Interface edits in a minibinder against a Clostridium scindens protein

The target was the gp53-like domain-containing protein of Clostridium scindens.

Target sequence: MIQTETGKFILPNGLKIFWGKGKTPKTTDPAAVYSAYVTFPETFSNGDYFFTCTEFIGTGETQKWDKVFNYYSHSNSGTYVGCTYPEKTFYWLAIGY

Starting binder sequence: MSSMEERREEKRAEMFEALKKLFRKALENGDLRELQEAAEKFMQAGGEEFMEILVEALEEVMS

Modelled complex:
């Protein structure tokens, strides 16, 4: 098991690479989406970092079109990942300075 | 080995080599655009496998 819930790698030139897994909550906030906050292991120098995430939509017989693909309230120490479904595991990656 | 297994191993090896090159380039000159584009593509193609290969590539570049 080489992957942990949250990991980091800092290159000698200062580039930071963070990754991990998250899970959307059981209930929504007022925003009507299931939002999970991702806290980075360290703070980026500014908000100009790259972020992406993905989620395997269930192993059920019918695939849903809704996907984990956006983040809200972008900050240099974390971001929200939103999904239209509760309790979905997602993988995420952040790269920046 | 079946041709499906061979193709899967080839794709894994391609991803590993590409990530090593891109990390080395980012280390040399801070060029993040290609790394970001590749990371997006690989993440969407298979996030769990990509995360495993990402860690392996970083460990090799930093060894």
């Amino acid at each position: 098991m080489i992957q942990t819930e949250t990991g980091k790698f800092i290159l000698p030139n200062g580039l930071k690479i963070f990754w991990g897994k998250g899970k959307t909550p059981k209930t929504t906030d007022p925003a009507a989406v299931y939002s999970a906050y991702v806290t980075f292991p360290e703070t980026f120098s500014n908000g100009d970092y790259f972020f992406t995430c993905t989620e395997f939509i269930g192993t059920g017989e019918t695939q849903k079109w809704d996907k984990v693909f956006n983040y809200y309230s972008h900050s240099n120490s974390g971001t929200y990942v939103g999904c239209t479904y509760p309790e979905k595991t997602f993988y995420w990656l952040a790269i920046g300075y | 080995m079946s041709s499906m297994e061979e193709r899967r191993e080839e794709k894994r090896a391609e991803m590993f080599e590409a990530l090593k090159k891109l990390f080395r380039k980012a280390l040399e000159n801070g060029d993040l655009r290609e790394l970001q584009e590749a990371a997006e593509k690989f993440m969407q193609a298979g996030g769990e496998e990509f995360m495993e290969i990402l860690v392996e590539a970083l460990e090799e570049v930093m060894s």

All structures and binding outcomes were computed predictions, with no experiment behind them.

1. The edits p.Gln36Ile and p.Met43Leu rendered the binder about as potent in predicted binding as the parent sequence, here the starting design, and were not kept. Both lay in helix 2. Ile36 packed against target Phe50, as glutamine had. The shorter Leu43 retained target Thr54, Tyr91 and Trp92 but lost Thr52 and Leu93, while binder Glu40 gained packing against Thr52, perhaps compensating in part.

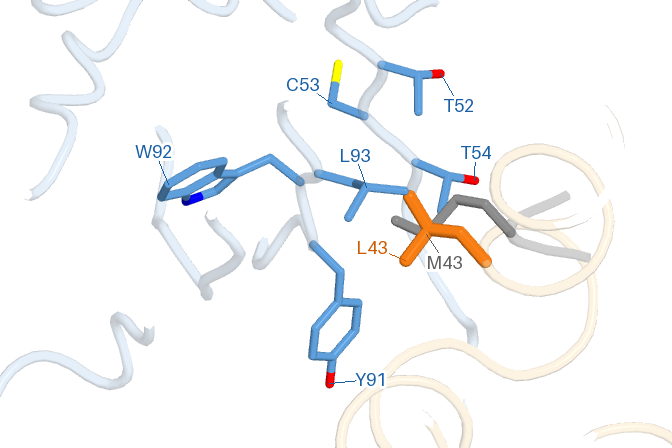
The edit p.Met43Leu is shown beside target Thr52, Thr54 and Leu93, with the old side chain gray, the new one orange and target residues blue. Only one of the repeated predictions is pictured each time, with dashes for its possible hydrogen bonds; the text goes by what most predictions agree on, which may be fewer bonds.

2. Introducing p.Leu35Ala, p.Phe50Leu and p.Leu58Ala greatly lowered predicted affinity. In helices 2 and 3, binder Leu35 had rested on target Ile95, binder Phe50 on Leu93, and binder Leu58 on Phe9 and Ile17. The variant could not be placed reliably on the target. Shrinking these side chains together probably removed nonpolar packing and may also have loosened the binder's fold.

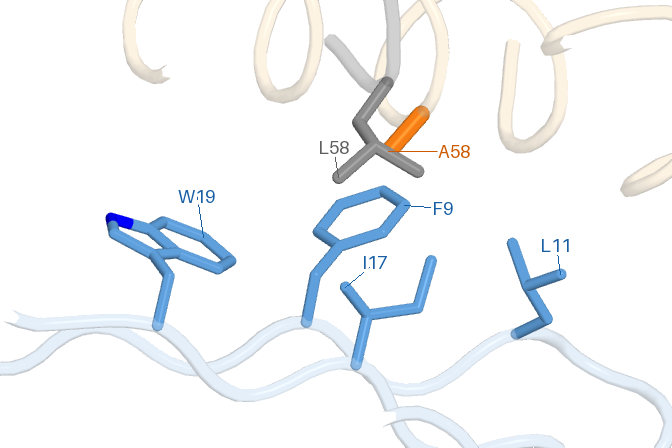
The edit p.Leu58Ala is shown with target Phe9, Leu11, Ile17 and Trp19.

3. With p.Phe23Tyr and p.Glu48Tyr, the complex was predicted to be less stable. Phe23 in helix 1 had contacted target Ile17, and Glu48 in helix 3 had packed against and hydrogen-bonded to target Tyr91. No dependable bound structure emerged, so either a hydroxyl near nonpolar Ile17 or a disturbed Tyr91 bond remained a possible cause.

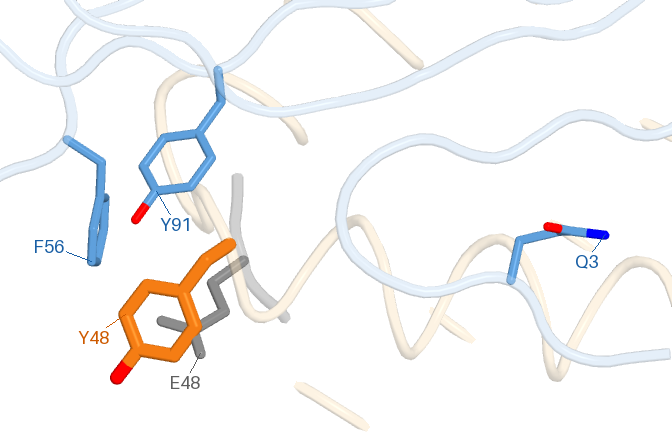
The edit p.Glu48Tyr is shown with target Gln3, Phe56 and Tyr91.

4. The mutant carrying p.Ala26Trp and p.Gln36Ile was classified in the predictions as affinity-reducing. Ala26 in helix 1 had made a backbone hydrogen bond to target Asn13, and the new binding geometry was uncertain. So close an approach may have left little room for tryptophan, although that edit was not tested alone.

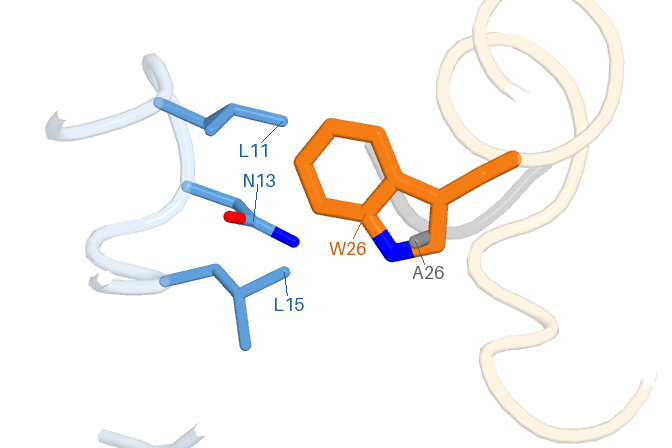
The edit p.Ala26Trp is shown with target Leu11, Asn13 and Leu15.

5. Swapping in p.Leu27Lys and p.Met43Leu gave a much weaker predicted binder. Leu27 in helix 1 had lain against target Leu11, Pro12 and Asn13, and binder Met43 against the strands around Thr54 and Trp92. The new complex could not be modelled with confidence. Because Leu43 had been tolerated in round 1, a charge beside the largely nonpolar Leu11 and Pro12 seemed the likelier problem.

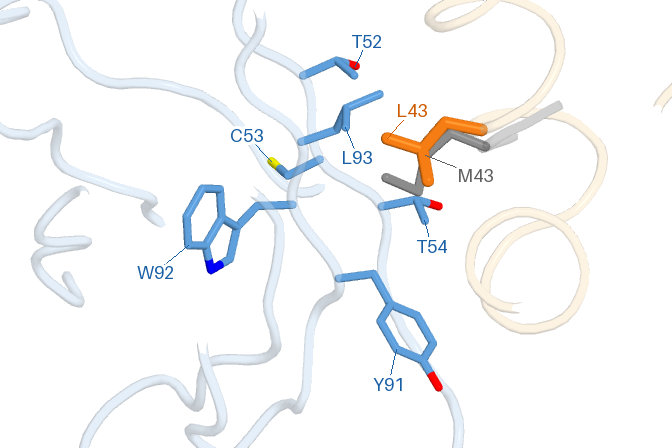
The edit p.Met43Leu is shown with target Thr54, Tyr91 and Trp92.

6. Together, p.Leu27Gln and p.Leu32Ile rendered the binder more potent in predicted binding, and this variant became the parent sequence. Gln27 kept target Pro12, lost Leu11 and made a backbone hydrogen bond to Asn13. In the binder's loop, Ile32 kept target Leu15 but lost Tyr97, which instead bonded to the backbone of binder Gly30. The new hydrogen bonds may have outweighed the lost packing.

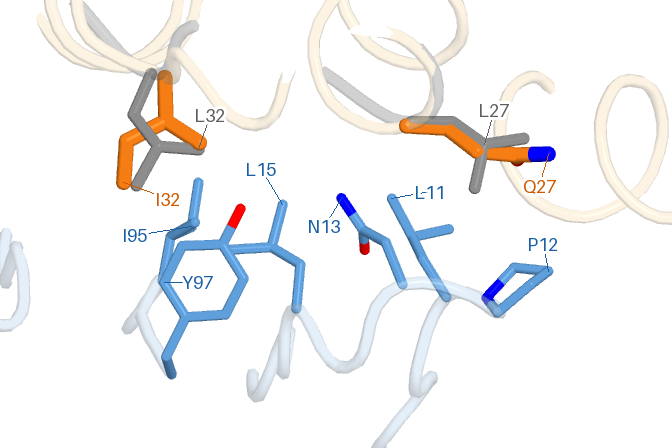
The edits p.Leu27Gln and p.Leu32Ile are shown with target Pro12, Asn13, Leu15 and Tyr97.

7. Introducing p.Glu37Arg and p.Met43Phe lowered computed affinity, and neither was retained. Position 37 in helix 2 had no persistent target contact before or after. Phe43 kept methionine's partners and added target Cys53 and Leu93. However, binder Leu35 lost target Ile95, and binder Glu40 lost its hydrogen bond to Thr52. These mixed changes did not clearly explain the decline.

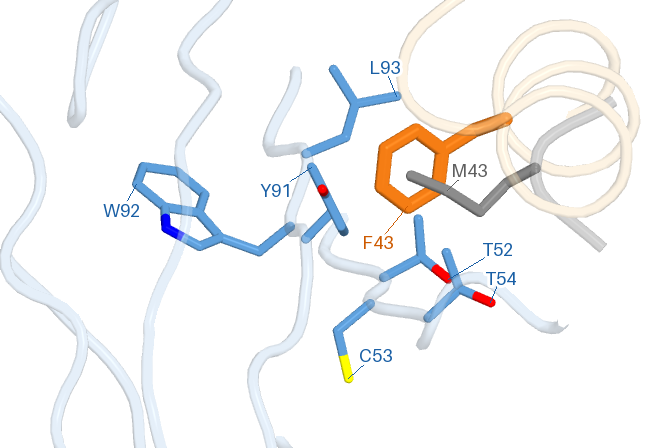
The edit p.Met43Phe is shown with target Cys53, Trp92 and Leu93.

8. Once the binder acquired p.Gln36Ile and p.Met43Phe, the modelled complex was about as stable as before, and the parent sequence stood. Ile36 stayed on target Phe50, and Phe43 again extended to Cys53 and Leu93. The losses at binder Leu35 and Glu40 recurred, suggesting that the difference from round 7 came from a cost of the charge reversal at position 37 or a benefit of Ile36.

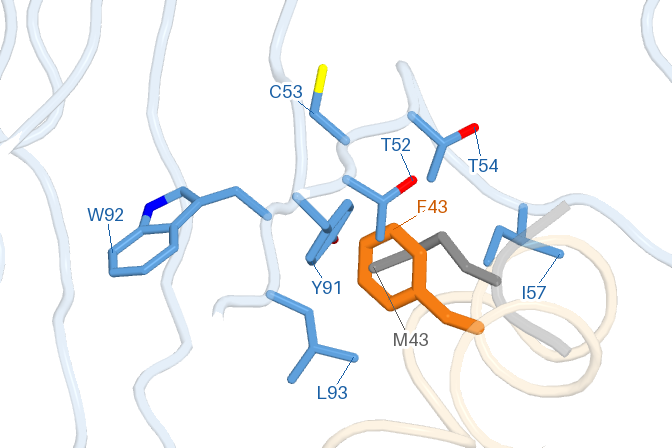
The edit p.Met43Phe is shown with target Thr52, Thr54, Ile57 and Tyr91.

9. The mutant with p.Gly30Ile and p.Val55Thr was predicted to be strongly affinity-reducing. Ile30 lost the loop's backbone bond to target Tyr97, and Thr55 in helix 3 only grazed target Trp19, against which valine had packed. Glycine permits backbone angles that isoleucine disfavors, and threonine replaces a valine methyl with a hydroxyl, so either edit could have contributed.

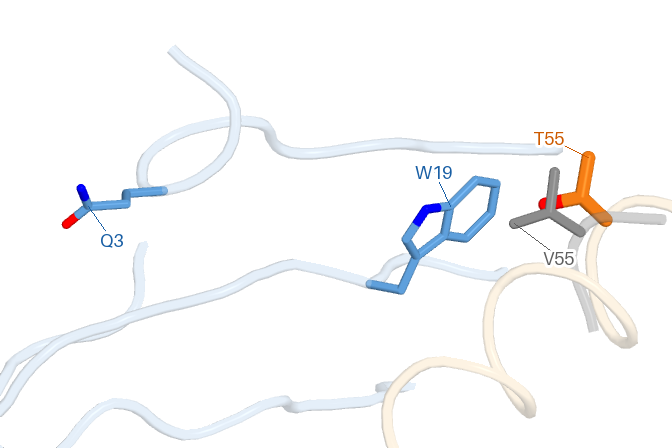
The edit p.Val55Thr is shown with target Gln3 and Trp19.

10. With p.Phe23Leu, p.Met43Val and p.Met62Leu swapped in, the design ended up a weaker predicted binder. Leu23 merely brushed target Leu11 and Ile17, whereas phenylalanine had packed against Ile17. Val43 touched target Thr54 and Leu93 but lost Thr52, Tyr91 and Trp92. Leu62 in helix 3 preserved contact with target Phe9, Leu11 and Pro12, which made the reduced bulk at positions 23 and 43 the more plausible cause.

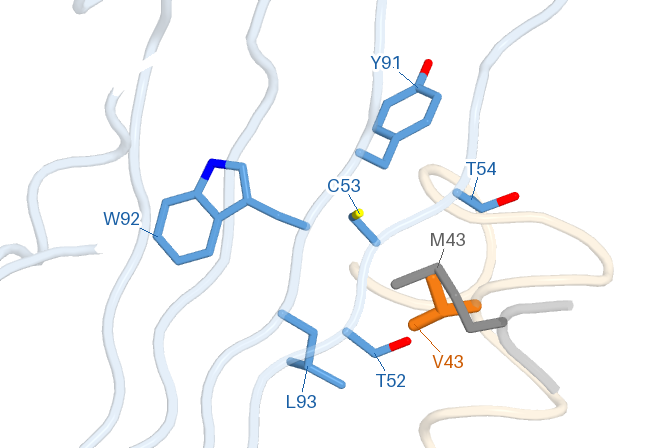
The edit p.Met43Val is shown with target Thr54, Tyr91 and Leu93.

11. The pair p.Met43Phe and p.Gly47Pro rendered the binder more potent in modelled binding, and both were carried forward. Phe43 again added target Cys53 and Leu93. Early in helix 3, Pro47 packed against target Thr54 and Tyr91, which glycine had hardly reached. Since Phe43 had brought no gain in earlier pairings, the proline's added surface and rigidity probably mattered, alone or together with the aromatic ring.

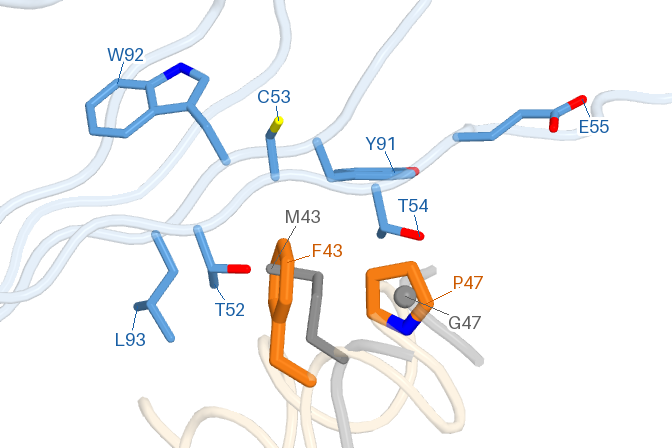
The edits p.Met43Phe and p.Gly47Pro are shown with target Thr54, Tyr91 and Trp92.

12. Introducing p.Ile32Met and p.Leu58Phe left predicted affinity about level, and the parent sequence was unchanged. Met32 kept target Leu15 and exchanged Tyr97 for Ile95 and Gly96, while binder Gln36 lost its hold on Ile95. Phe58 retained target Phe9 but not Ile17. The new side chains appeared to redistribute contacts without net benefit.

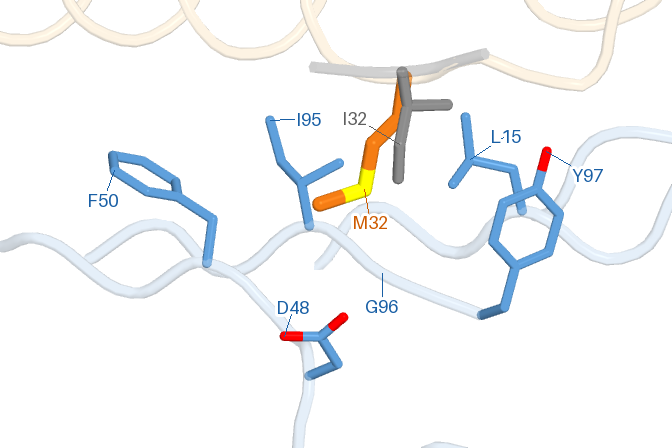
The edit p.Ile32Met is shown with target Leu15, Ile95, Gly96 and Tyr97.

13. With p.Phe23Glu and p.Ile32Leu, the complex was expected to be far less stable. Leu32 contacted target Leu15 and Tyr97 just as isoleucine had, but Glu23 lost target Ile17 and found no lasting partner. Putting a carboxylate into a nonpolar site, where shedding its water is costly, was the likeliest explanation.

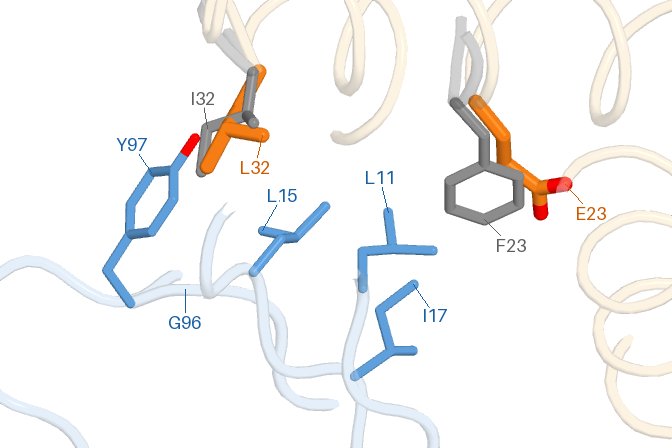
The edits p.Ile32Leu and p.Phe23Glu are shown with target Leu15, Ile17 and Tyr97.

14. The mutant combining p.Gln27Ser, p.Gln36Ile and p.Phe43Tyr was computationally classified as strongly affinity-reducing. Ser27, like glutamine in this parent sequence, only skimmed the target. Ile36 kept target Phe50 but gave up packing and a hydrogen bond with Ile95. Tyr43 kept the ring's contacts and bonded to the backbone of target Tyr91 and Trp92, while binder Gln44 lost its bond to Cys53. The added hydrogen bonds may not have repaid the cost of burying a hydroxyl, though no edit was isolated.

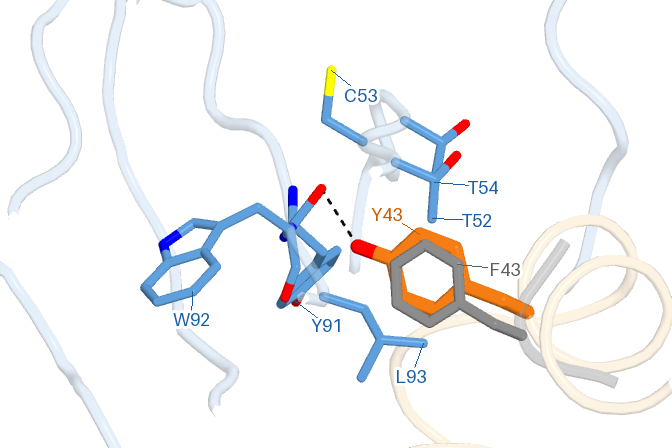
The edit p.Phe43Tyr is shown with target Cys53, Tyr91 and Trp92.

15. Swapping in p.Lys11Arg, p.Gln27Leu and p.Gln36Ile produced a stronger predicted binder, which became the parent sequence. Position 11 in binder helix 1 made no sustained target contact in either form. Restored Leu27 packed against target Leu11, Pro12 and Asn13, and binder Leu58 also gained Leu11. Ile36 again kept target Phe50 and lost Ile95. Fuller coverage around Leu11 offered a plausible reason for the gain, although the edits were not separated.

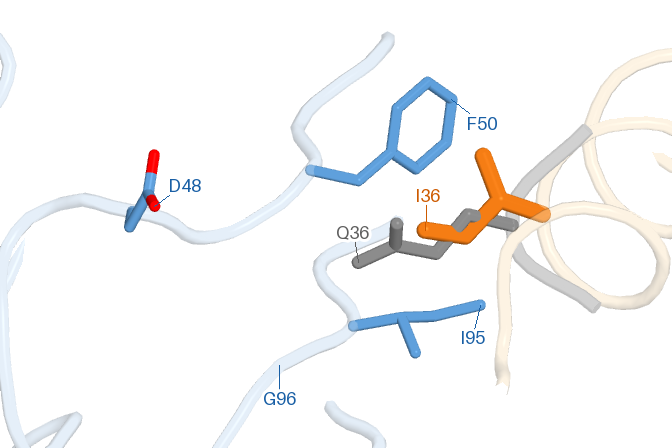
The edit p.Gln36Ile is shown with target Phe50 and Ile95.

16. The edits p.Glu10Arg and p.Met51Ile left the binder about equally potent in predicted binding and were not adopted. Neither residue at position 10 in helix 1 engaged the target consistently. In helix 3, Ile51 kept methionine's contact with target Trp19 but lost Tyr91, a loss perhaps tolerated because other binder residues still covered that ring.

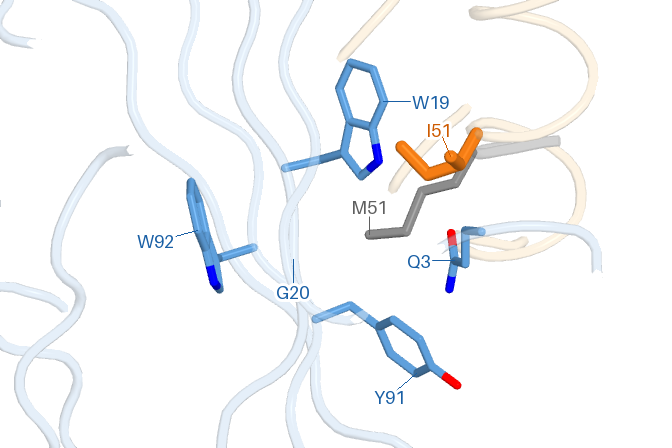
The edit p.Met51Ile is shown with target Trp19 and Tyr91.

17. Introducing p.Leu27Ala and p.Phe43Leu lowered predicted affinity, so the parent sequence was retained. Ala27 lost target Pro12 and scarcely reached Leu11 and Asn13, while Leu43 kept only target Thr54. Binder Gly30 and Ile32 also lost target Tyr97. The smaller side chains probably left both patches underfilled, despite new contacts between binder Glu40 and target Thr52.

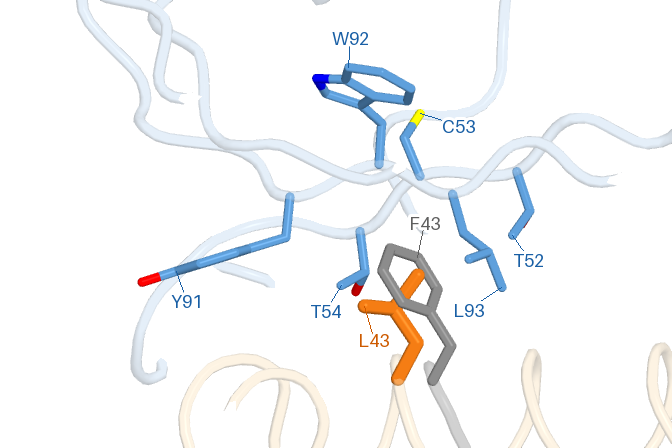
The edit p.Phe43Leu is shown with target Thr52, Thr54, Tyr91 and Trp92.

The best design came from round 15 and differed from the start by p.Lys11Arg, p.Leu32Ile, p.Gln36Ile, p.Met43Phe and p.Gly47Pro. Its predicted binding was far better than that of the starting design, and its interface was modelled with confidence.

Final binder sequence: MSSMEERREERRAEMFEALKKLFRKALENGDIRELIEAAEKFFQAGPEEFMEILVEALEEVMS

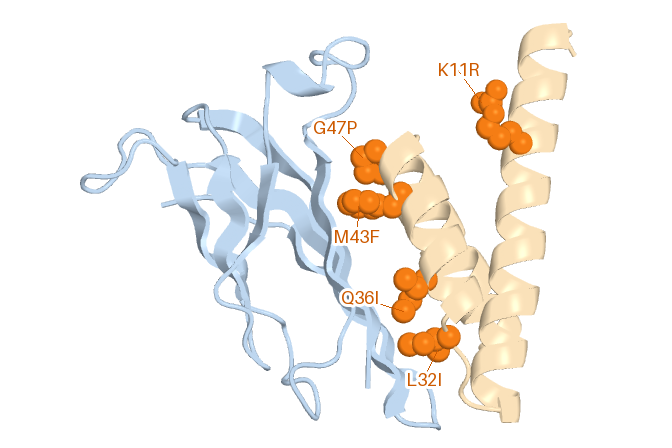
The final complex is shown with the target pale blue, the binder pale orange and side chains that differ from the start as orange spheres.

Overall, the predictions favored broad nonpolar coverage of the target's strands. At the patch around target Thr54, Tyr91 and Trp92, they favored binder Phe43 paired with Pro47. Around target Phe9, Leu11, Pro12 and Ile17, they favored sizeable hydrophobic side chains, supplied by binder Phe23, Leu27, Leu58 and Met62, although glutamine was also workable at position 27. Binder Met51, Leu54 and Val55 covered target Trp19. Hydrogen bonds came from the backbones of binder Ala26 and Gly30, where small residues appeared preferable, and from polar Gln44 and Glu48. Binder position 32 accepted leucine, isoleucine or methionine, and position 36 glutamine or isoleucine.

Because edits were always tested in combination, the features to avoid were inferred. The predictions disfavored binders with a charge at position 23 or 27, bulk at 26 or 30, an added hydroxyl at 23, 43 or 55, or several hydrophobic interface side chains shortened at once.